# Substitutions in a minibinder against an Acetobacteraceae hydrolase

The target is a hydrolase from Acetobacteraceae.

Target sequence: MTRALLFLDLDGVVVFETGAPLLPQQEILRLHPGLGPLLQALPGQVAVLTHRSGAEARRILEAAGIDPERLAGLLAAEELFRAGWKHGGPLGLIRHGLQKSWVLPLAEERFGVPREHAAFIDDRMDNLRDLLAKGLGLALHAPSAISRDGRGLVSFDMGAALEEVARWRRGERPGPLVTLSPQLVPLGDWQRTGLHTRKQGRHVFNAARRIGRAMRHPFRSLPAA

Starting binder sequence: MTDYLESLFMDTVFALHDPDVPDAEIERRIRLMEEEAKKYDPGHPNYIAIQEFIAATRAALAQ

Co-folded model of the target and the binder:
Amino acid sequence: MTRALLFLDLDGVVVFETGAPLLPQQEILRLHPGLGPLLQALPGQVAVLTHRSGAEARRILEAAGIDPERLAGLLAAEELFRAGWKHGGPLGLIRHGLQKSWVLPLAEERFGVPREHAAFIDDRMDNLRDLLAKGLGLALHAPSAISRDGRGLVSFDMGAALEEVARWRRGERPGPLVTLSPQLVPLGDWQRTGLHTRKQGRHVFNAARRIGRAMRHPFRSLPAA
Amino acid sequence: MTDYLESLFMDTVFALHDPDVPDAEIERRIRLMEEEAKKYDPGHPNYIAIQEFIAATRAALAQ
């Protein structure tokens, strides 16, 4: 029997950074209050996929009291790089970056889970569309924003995400993409990790270099520019 | 592949896909890879991997 697997992005889904008092070059890392309960509800069925390093991802989870060994897997930047090297080589890595869809052959090889039996929660629609185009079974789009007054985070209810996964497993979904309803969650409900990071540019996988270059130089295609 | 070399390649991939990273920084990372290649004989798997990665990175810059 092929088991199903739920992949969670960290940043923008279960990890948020907010400003640190007294240390303006640092942000406080916070975890979604639903992560612990989710791991209890789906034991051995949840994996983390993140562009953070494996060491940093472990530190974040451990600081919030989440034992990383409770995960089915922790697939960090190093694992994505190795999967990209194996399946795309240097050219594939350069062309596509550490695209999250490198996880699909990795999940099949490492966990025996076909991509159509995998679900994925991510805050970026470009990641989810790429995964679906390559055969992902279920994509869950997570709202992700700091509220305008800074007192909360616009996120989602993890119980609602769990119910959508359950419906999908029962064959009750007409399509493979679900947009999770936004939920304002006060900062006090988020688990503080006690960790601070320096404010640095968020390293988010973008579209191919050519598209990113066009966005940096919007008038390059104009004769007068 | 060594841990340093893997980090060097991975950092270059991140930089190529970050729209705020200028082409000059990518050229700097190519020079880092060229220096690292000097530690290996040309037949060594790491030398070959570095040269393939440099070539792919240069091709991406030309586009």

All structures here are predicted, and the binding outcomes are computed from their interfaces, not measured.

## Glutamate 6 to leucine, histidine 17 to phenylalanine, phenylalanine 53 to tryptophan

In the binder, Glu6 forms a salt bridge with target Arg82, His17 hydrogen-bonds to the target backbone at Ile94 and Gly97, and Phe53 lies against target Trp85, Pro90, Leu93 and Ile94. Introducing these substitutions is predicted to lower binding. The binder shifts, with Phe17 reaching target Phe205 and Arg210 and Trp53 adding target Phe81. The extra packing may not repay the polar bonds lost at positions 6 and 17.

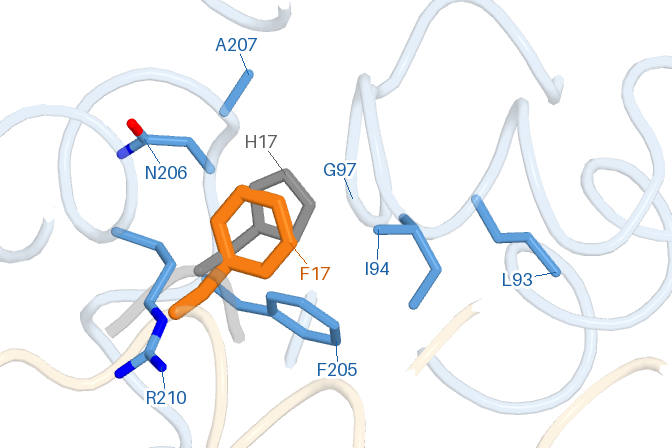
Histidine 17 to phenylalanine near target Ile94, Gly97, Phe205 and Arg210, with the old side chain gray, the new one orange and target residues blue. In every panel, a dashed line is a polar contact in that particular model; the description keeps to bonds found in a majority of the models.

## Phenylalanine 9 to tryptophan, glutamate 52 to phenylalanine, leucine 61 to lysine

Binder Phe9 rests on target Phe81 and Trp85, Glu52 touches target Pro90, and Leu61 has no stable partner. Predicted binding worsens sharply. The mutant cannot be placed reliably on the target. Larger rings at 9 and 52 may crowd the interface, but neither is tested alone.

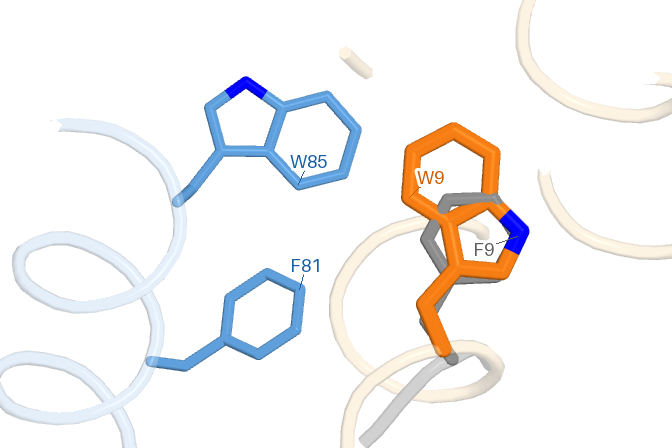
Phenylalanine 9 to tryptophan beside target Phe81 and Trp85.

## Methionine 1 to leucine, valine 13 to tyrosine, aspartate 23 to glycine

Binder Met1 touches target Trp85, Val13 sits against target Leu93, Gly97 and Leu98, and Asp23 makes no lasting contact. The mutant is a large predicted regression from the parent sequence. Leu1 keeps its partner, but Tyr13 meets target Phe81, Ile94 and Gly97 in a shifted pose that costs contacts along binder helix 1. Tyrosine is probably too bulky here, and Gly23 may also loosen helix 2.

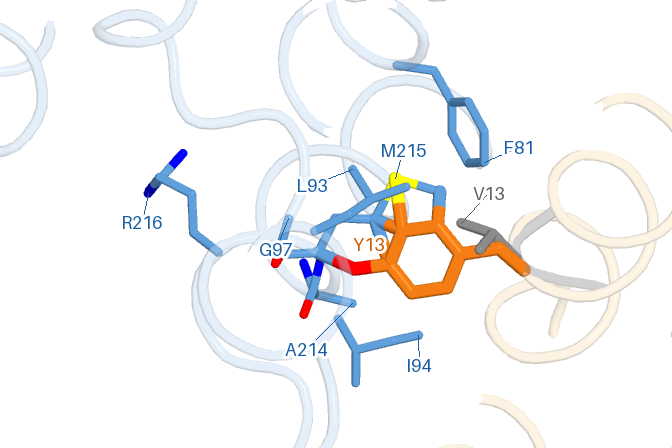
Valine 13 to tyrosine near target Phe81, Leu93, Ile94 and Gly97, with the old binder overlaid on the new pose.

## Phenylalanine 9 to leucine, phenylalanine 14 to lysine

Binder Phe9 contacts target Phe81 and Trp85, while Phe14 contacts target His51 and Leu98. Per the model, this pair probably boosts affinity. Leu9 keeps both aromatic partners, and Lys14 hydrogen-bonds to the backbone of target His51 while lying along Ala77 and Leu98. The pose adjusts, and the binder backbone at Ala15 and Leu16 gains hydrogen bonds to target Arg210. Lysine plausibly suits this site because its chain packs while its amine donates a hydrogen bond. Both substitutions enter the parent sequence.

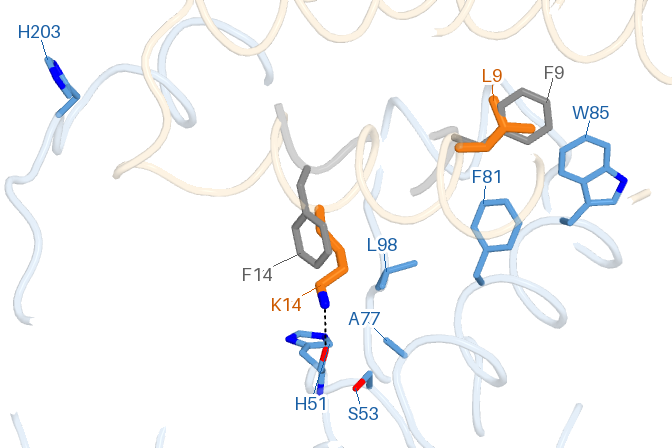
Phenylalanine 9 to leucine and phenylalanine 14 to lysine, with target His51, Ala77, Phe81, Trp85 and Leu98.

## Proline 19 to glutamate, proline 22 to serine

Binder Pro19 touches target Val204 and Ala207 and shares a backbone hydrogen bond with target His203, which binder Pro22 also contacts. The change seems to hurt predicted binding badly. No dependable complex emerges. Proline restricts the backbone, so losing both may leave the loop after helix 1 too flexible.

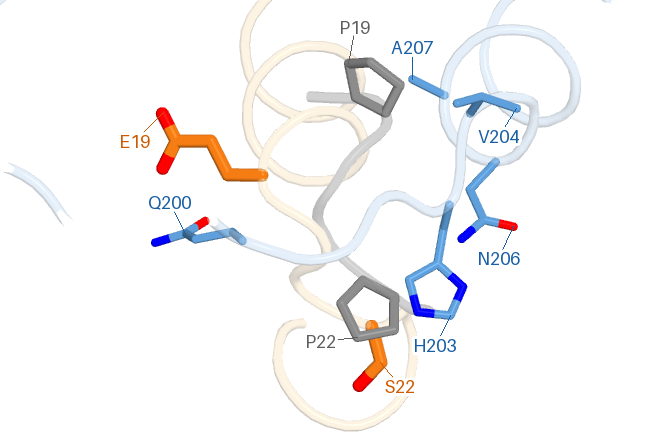
Proline 19 to glutamate and proline 22 to serine near target His203, Val204 and Ala207, with the mutant overlaid on the earlier pose.

## Leucine 9 to phenylalanine, lysine 14 to phenylalanine, phenylalanine 53 to methionine

Binder Leu9 contacts target Phe81 and Trp85, Lys14 bonds to target His51, and Phe53 spans target Phe81, Trp85, Pro90, Leu93 and Ile94. Introducing these substitutions is expected to lower binding. The His51 bond disappears, the pose shifts, and Met53 retains only target Trp85 and Pro90. Methionine may cover this hydrophobic patch less well, though undoing the earlier pair could explain the loss by itself.

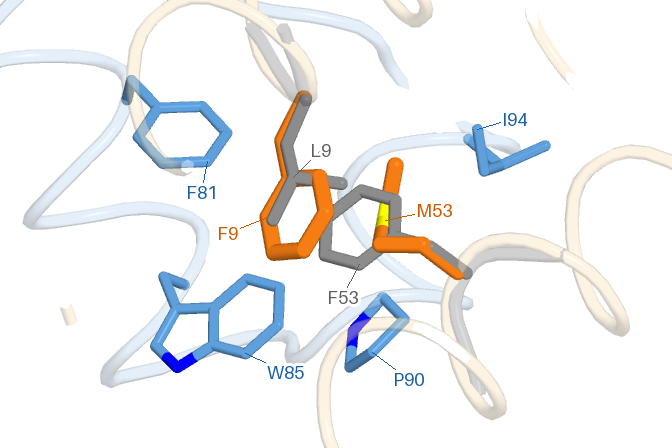
Phenylalanine 53 to methionine and leucine 9 to phenylalanine near target Phe81, Trp85, Pro90 and Ile94, with the old binder overlaid on the new pose.

## Aspartate 20 to glutamate, glutamate 52 to valine

Binder Asp20, in the loop, forms a salt bridge with target Arg202, and Glu52 touches target Pro90. Modelled binding worsens greatly. The binder adopts a different pose, with Glu20 unpaired and Val52 against target Ile94, Ala208 and Ile211. A hydrophobic residue at 52 may draw helix 3 toward a competing surface.

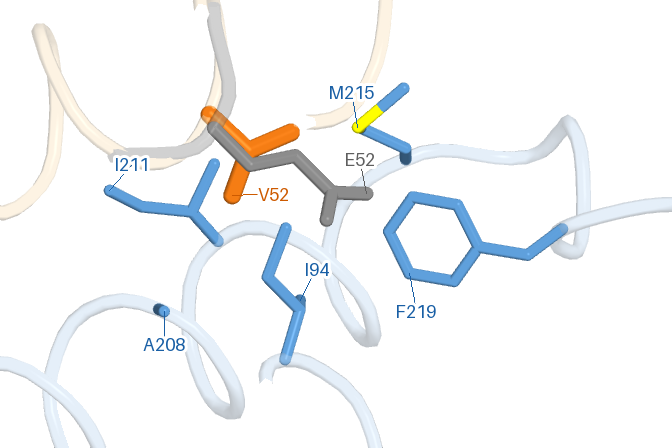
Glutamate 52 to valine near target Ile94, Ala208 and Ile211, with the old binder overlaid on the new pose.

## Valine 13 to leucine, alanine 56 to aspartate

Binder Val13 lies against target Leu93, Gly97 and Leu98, and Ala56 against target Ile94. This mutant falls far below the parent sequence in predicted binding. Its placement is uncertain. Leucine may overfill the space at 13, while Asp56 would press a charge against a hydrophobic side chain, and either could be responsible.

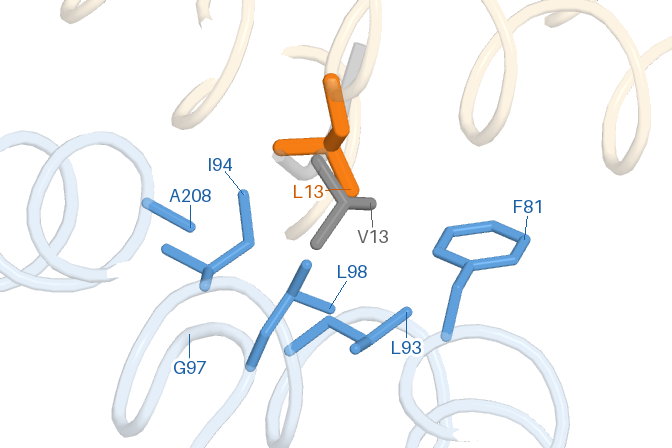
Valine 13 to leucine near target Leu93, Gly97 and Leu98.

## Aspartate 11 to glutamine, alanine 59 to glutamate

Neither Asp11 in binder helix 1 nor Ala59 in helix 3 contacts the target consistently. Per the model, these substitutions probably raise affinity. The new residues also lack steady partners, and the bond from binder Ala15 to target Arg210 is lost, so contacts do not explain the gain. Glutamine favors helices more than aspartate does, which may contribute. Both are carried forward.

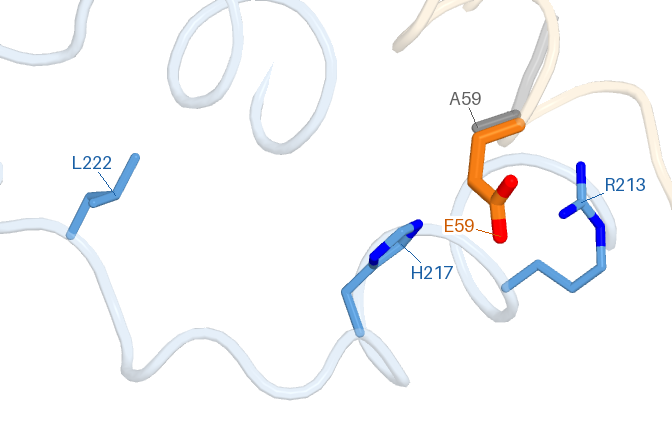
Alanine 59 to glutamate, with target Arg213, His217 and Leu222.

## Leucine 9 to isoleucine, leucine 16 to glutamine, proline 22 to aspartate

Binder Leu9 contacts target Phe81 and Trp85, Leu16 contacts target Ile94 and Arg210, and Pro22 grazes target Asn206. The change seems to hurt predicted binding. In a shifted pose, Ile9 loses Trp85, Gln16 only brushes Ile94, and Asp22 has no partner. Binder helix 3 also sheds contacts, suggesting that thinner hydrophobic packing underlies the decline.

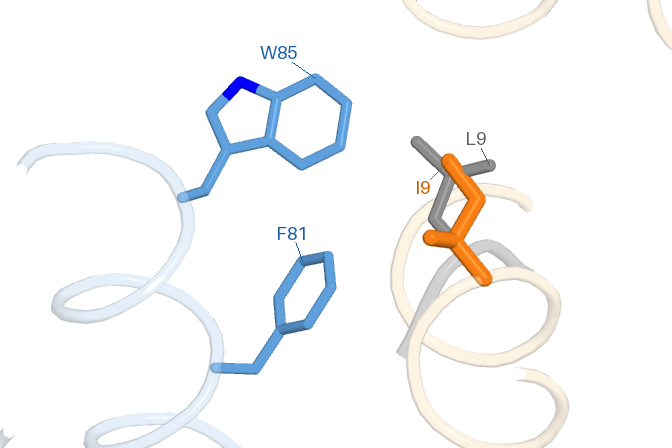
Leucine 9 to isoleucine beside target Phe81 and Trp85.

## Methionine 10 to lysine, histidine 44 to aspartate, isoleucine 48 to alanine

Binder Met10 lies along target Ala77, Glu78 and Phe81, whereas His44 and Ile48 have no regular partners. Introducing these substitutions is predicted to leave binding about the same. Lys10 preserves methionine's contacts and adds a salt bridge to target Glu78, probably because it too is long and unbranched. Binder Phe53 loses target Phe81 and Leu93, perhaps offsetting this. The parent sequence is retained.

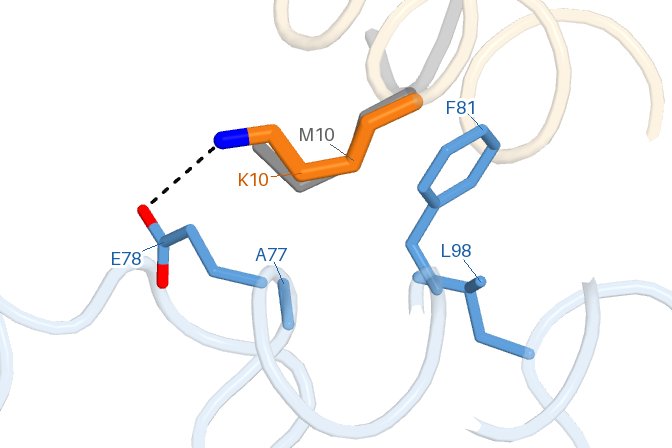
Methionine 10 to lysine beside target Ala77, Glu78 and Phe81.

## Methionine 1 to leucine, glutamate 6 to histidine, alanine 62 to leucine

Binder Met1 touches target Trp85, Glu6 rests on target Phe81 and pairs with Arg82, and Ala62 has no stable contact. Computed binding worsens. Leu1 keeps Trp85 and Leu62 gains nothing, while His6 touches target Glu78, Phe81 and Arg82 without a salt bridge. As with Leu6, the missing negative charge is the likeliest cause.

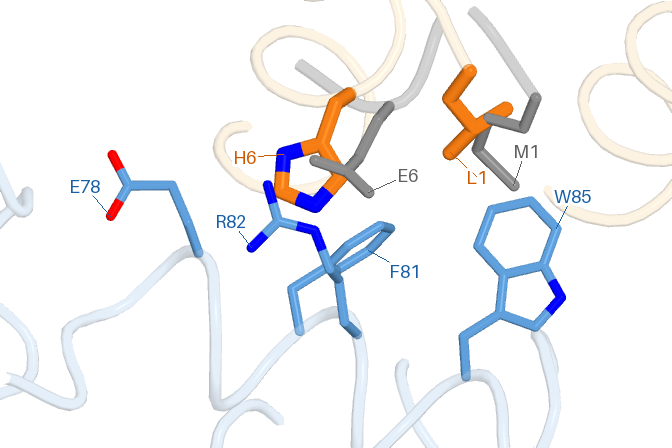
Glutamate 6 to histidine and methionine 1 to leucine, with target Glu78, Phe81, Arg82 and Trp85.

## Methionine 10 to threonine, proline 19 to aspartate, alanine 60 to arginine

Binder Met10 contacts target Ala77, Glu78 and Phe81, Pro19 now only skims target Asn206, and Ala60 has no steady partner. The prediction is a large step back from the parent sequence. No credible binding arrangement is found. Threonine may be too short to replace methionine, and the loop again loses a proline.

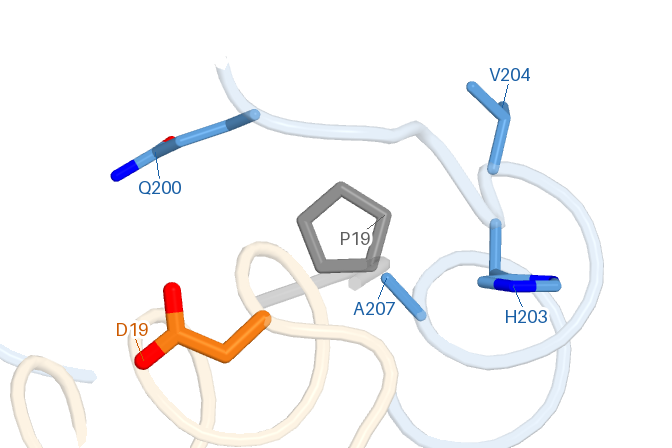
Proline 19 to aspartate near target His203, Val204 and Ala207, with the mutant overlaid on the earlier pose.

## Glutamate 6 to aspartate, methionine 10 to isoleucine, valine 13 to lysine

These residues line one face of binder helix 1, meeting target Arg82, Phe81 and Leu93, respectively, among others. Per the model, the substitutions probably lower affinity severely. The complex is not predicted with confidence. Asp6 has less reach, Ile10 branches near the backbone, and Lys13 brings charge to a nonpolar site, so any of them could contribute.

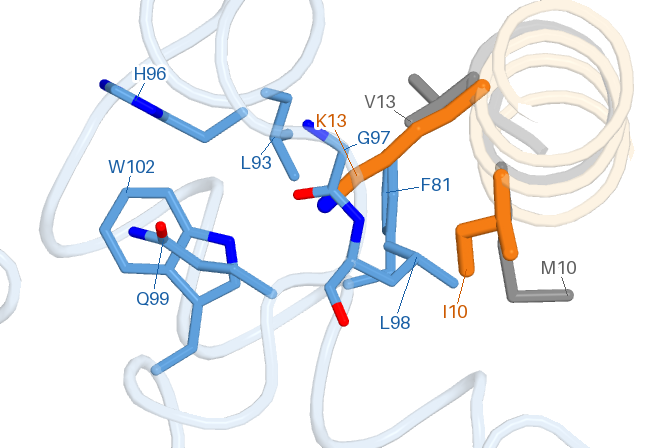
Valine 13 to lysine and methionine 10 to isoleucine near target Phe81, Leu93, Gly97 and Leu98, with the mutant overlaid on the earlier pose.

## Isoleucine 26 to methionine, glutamate 34 to lysine, glutamate 52 to glutamine

In binder helix 2, Ile26 grazes target Arg210 and Glu34 has no consistent partner, while Glu52 in helix 3 touches target Pro90. The change seems to help predicted binding. Gln52 moves to target Leu91, and Met26 and Lys34 make no steady contact. As the pose shifts, binder Asp23 gains a salt bridge to target Arg213 and Ala49 reaches target Pro90, although binder Leu16 and Phe53 lose some packing. Neutral glutamine may suit this nonpolar edge better than glutamate, but its effect is not isolated. All three enter the parent sequence.

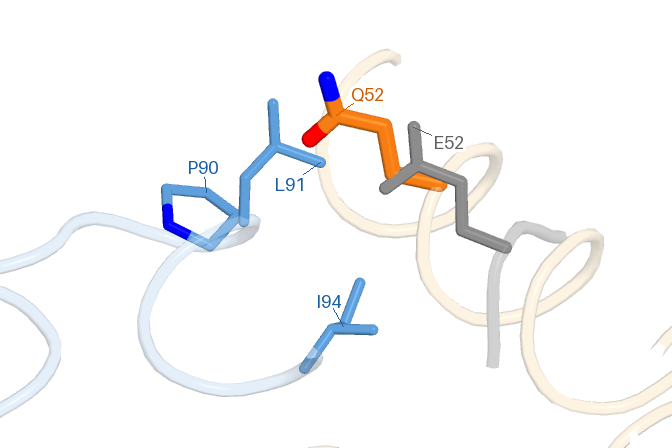
Glutamate 52 to glutamine near target Pro90, Leu91 and Ile94.

## Leucine 9 to serine, aspartate 23 to glutamate

Binder Leu9 contacts target Phe81 and Trp85, and Asp23 forms salt bridges with target Arg209 and Arg213. Introducing this pair is predicted to lower binding substantially. The pose shifts, Ser9 loses Trp85, and Glu23 merely grazes Arg209. Serine is probably too small and polar for the aromatic patch, and keeping the charge at 23 does not preserve the bridges.

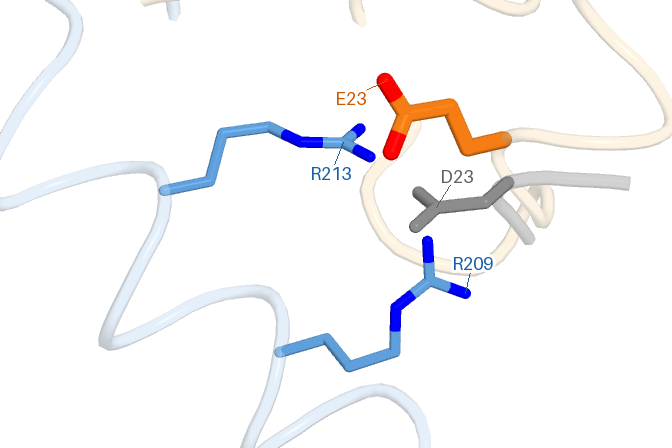
Aspartate 23 to glutamate beside target Arg209 and Arg213.

## Final design and target preferences

The best design carries Leu9, Gln11, Lys14, Met26, Lys34, Gln52 and Glu59. It is predicted to bind far better than the starting binder, with a confidently modelled interface.

Final binder sequence: MTDYLESLLMQTVKALHDPDVPDAEMERRIRLMKEEAKKYDPGHPNYIAIQQFIAATREALAQ

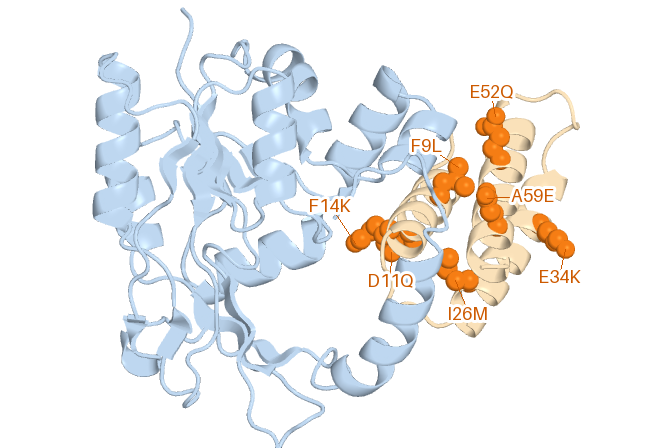
The final complex, with the target pale blue, the binder pale orange and side chains that differ from the start as orange spheres.

Most substitutions are tested in groups, so single-position preferences are inferences. The predictions favor a hydrophobic center: binder Leu9 on target Phe81 and Trp85, a long unbranched residue at 10, compact Val13 against target Leu93, Gly97 and Leu98, and Phe53 and Ala56 against target Ile94. Around it they favor well-placed polar groups: binder Glu6 for target Arg82, Asp23 for target Arg209 and Arg213, Lys14 and His17 for the target backbone, and neutral Gln52 beside target Leu91.

The predictions disfavor larger residues at binder position 13, branching near the backbone at 9 and 10, tryptophan or serine at 9, hydrophobic residues at 52, and charge at 56. Mutants that replace Glu6, Pro19, Pro22 or Phe53 also consistently fare worse in the models.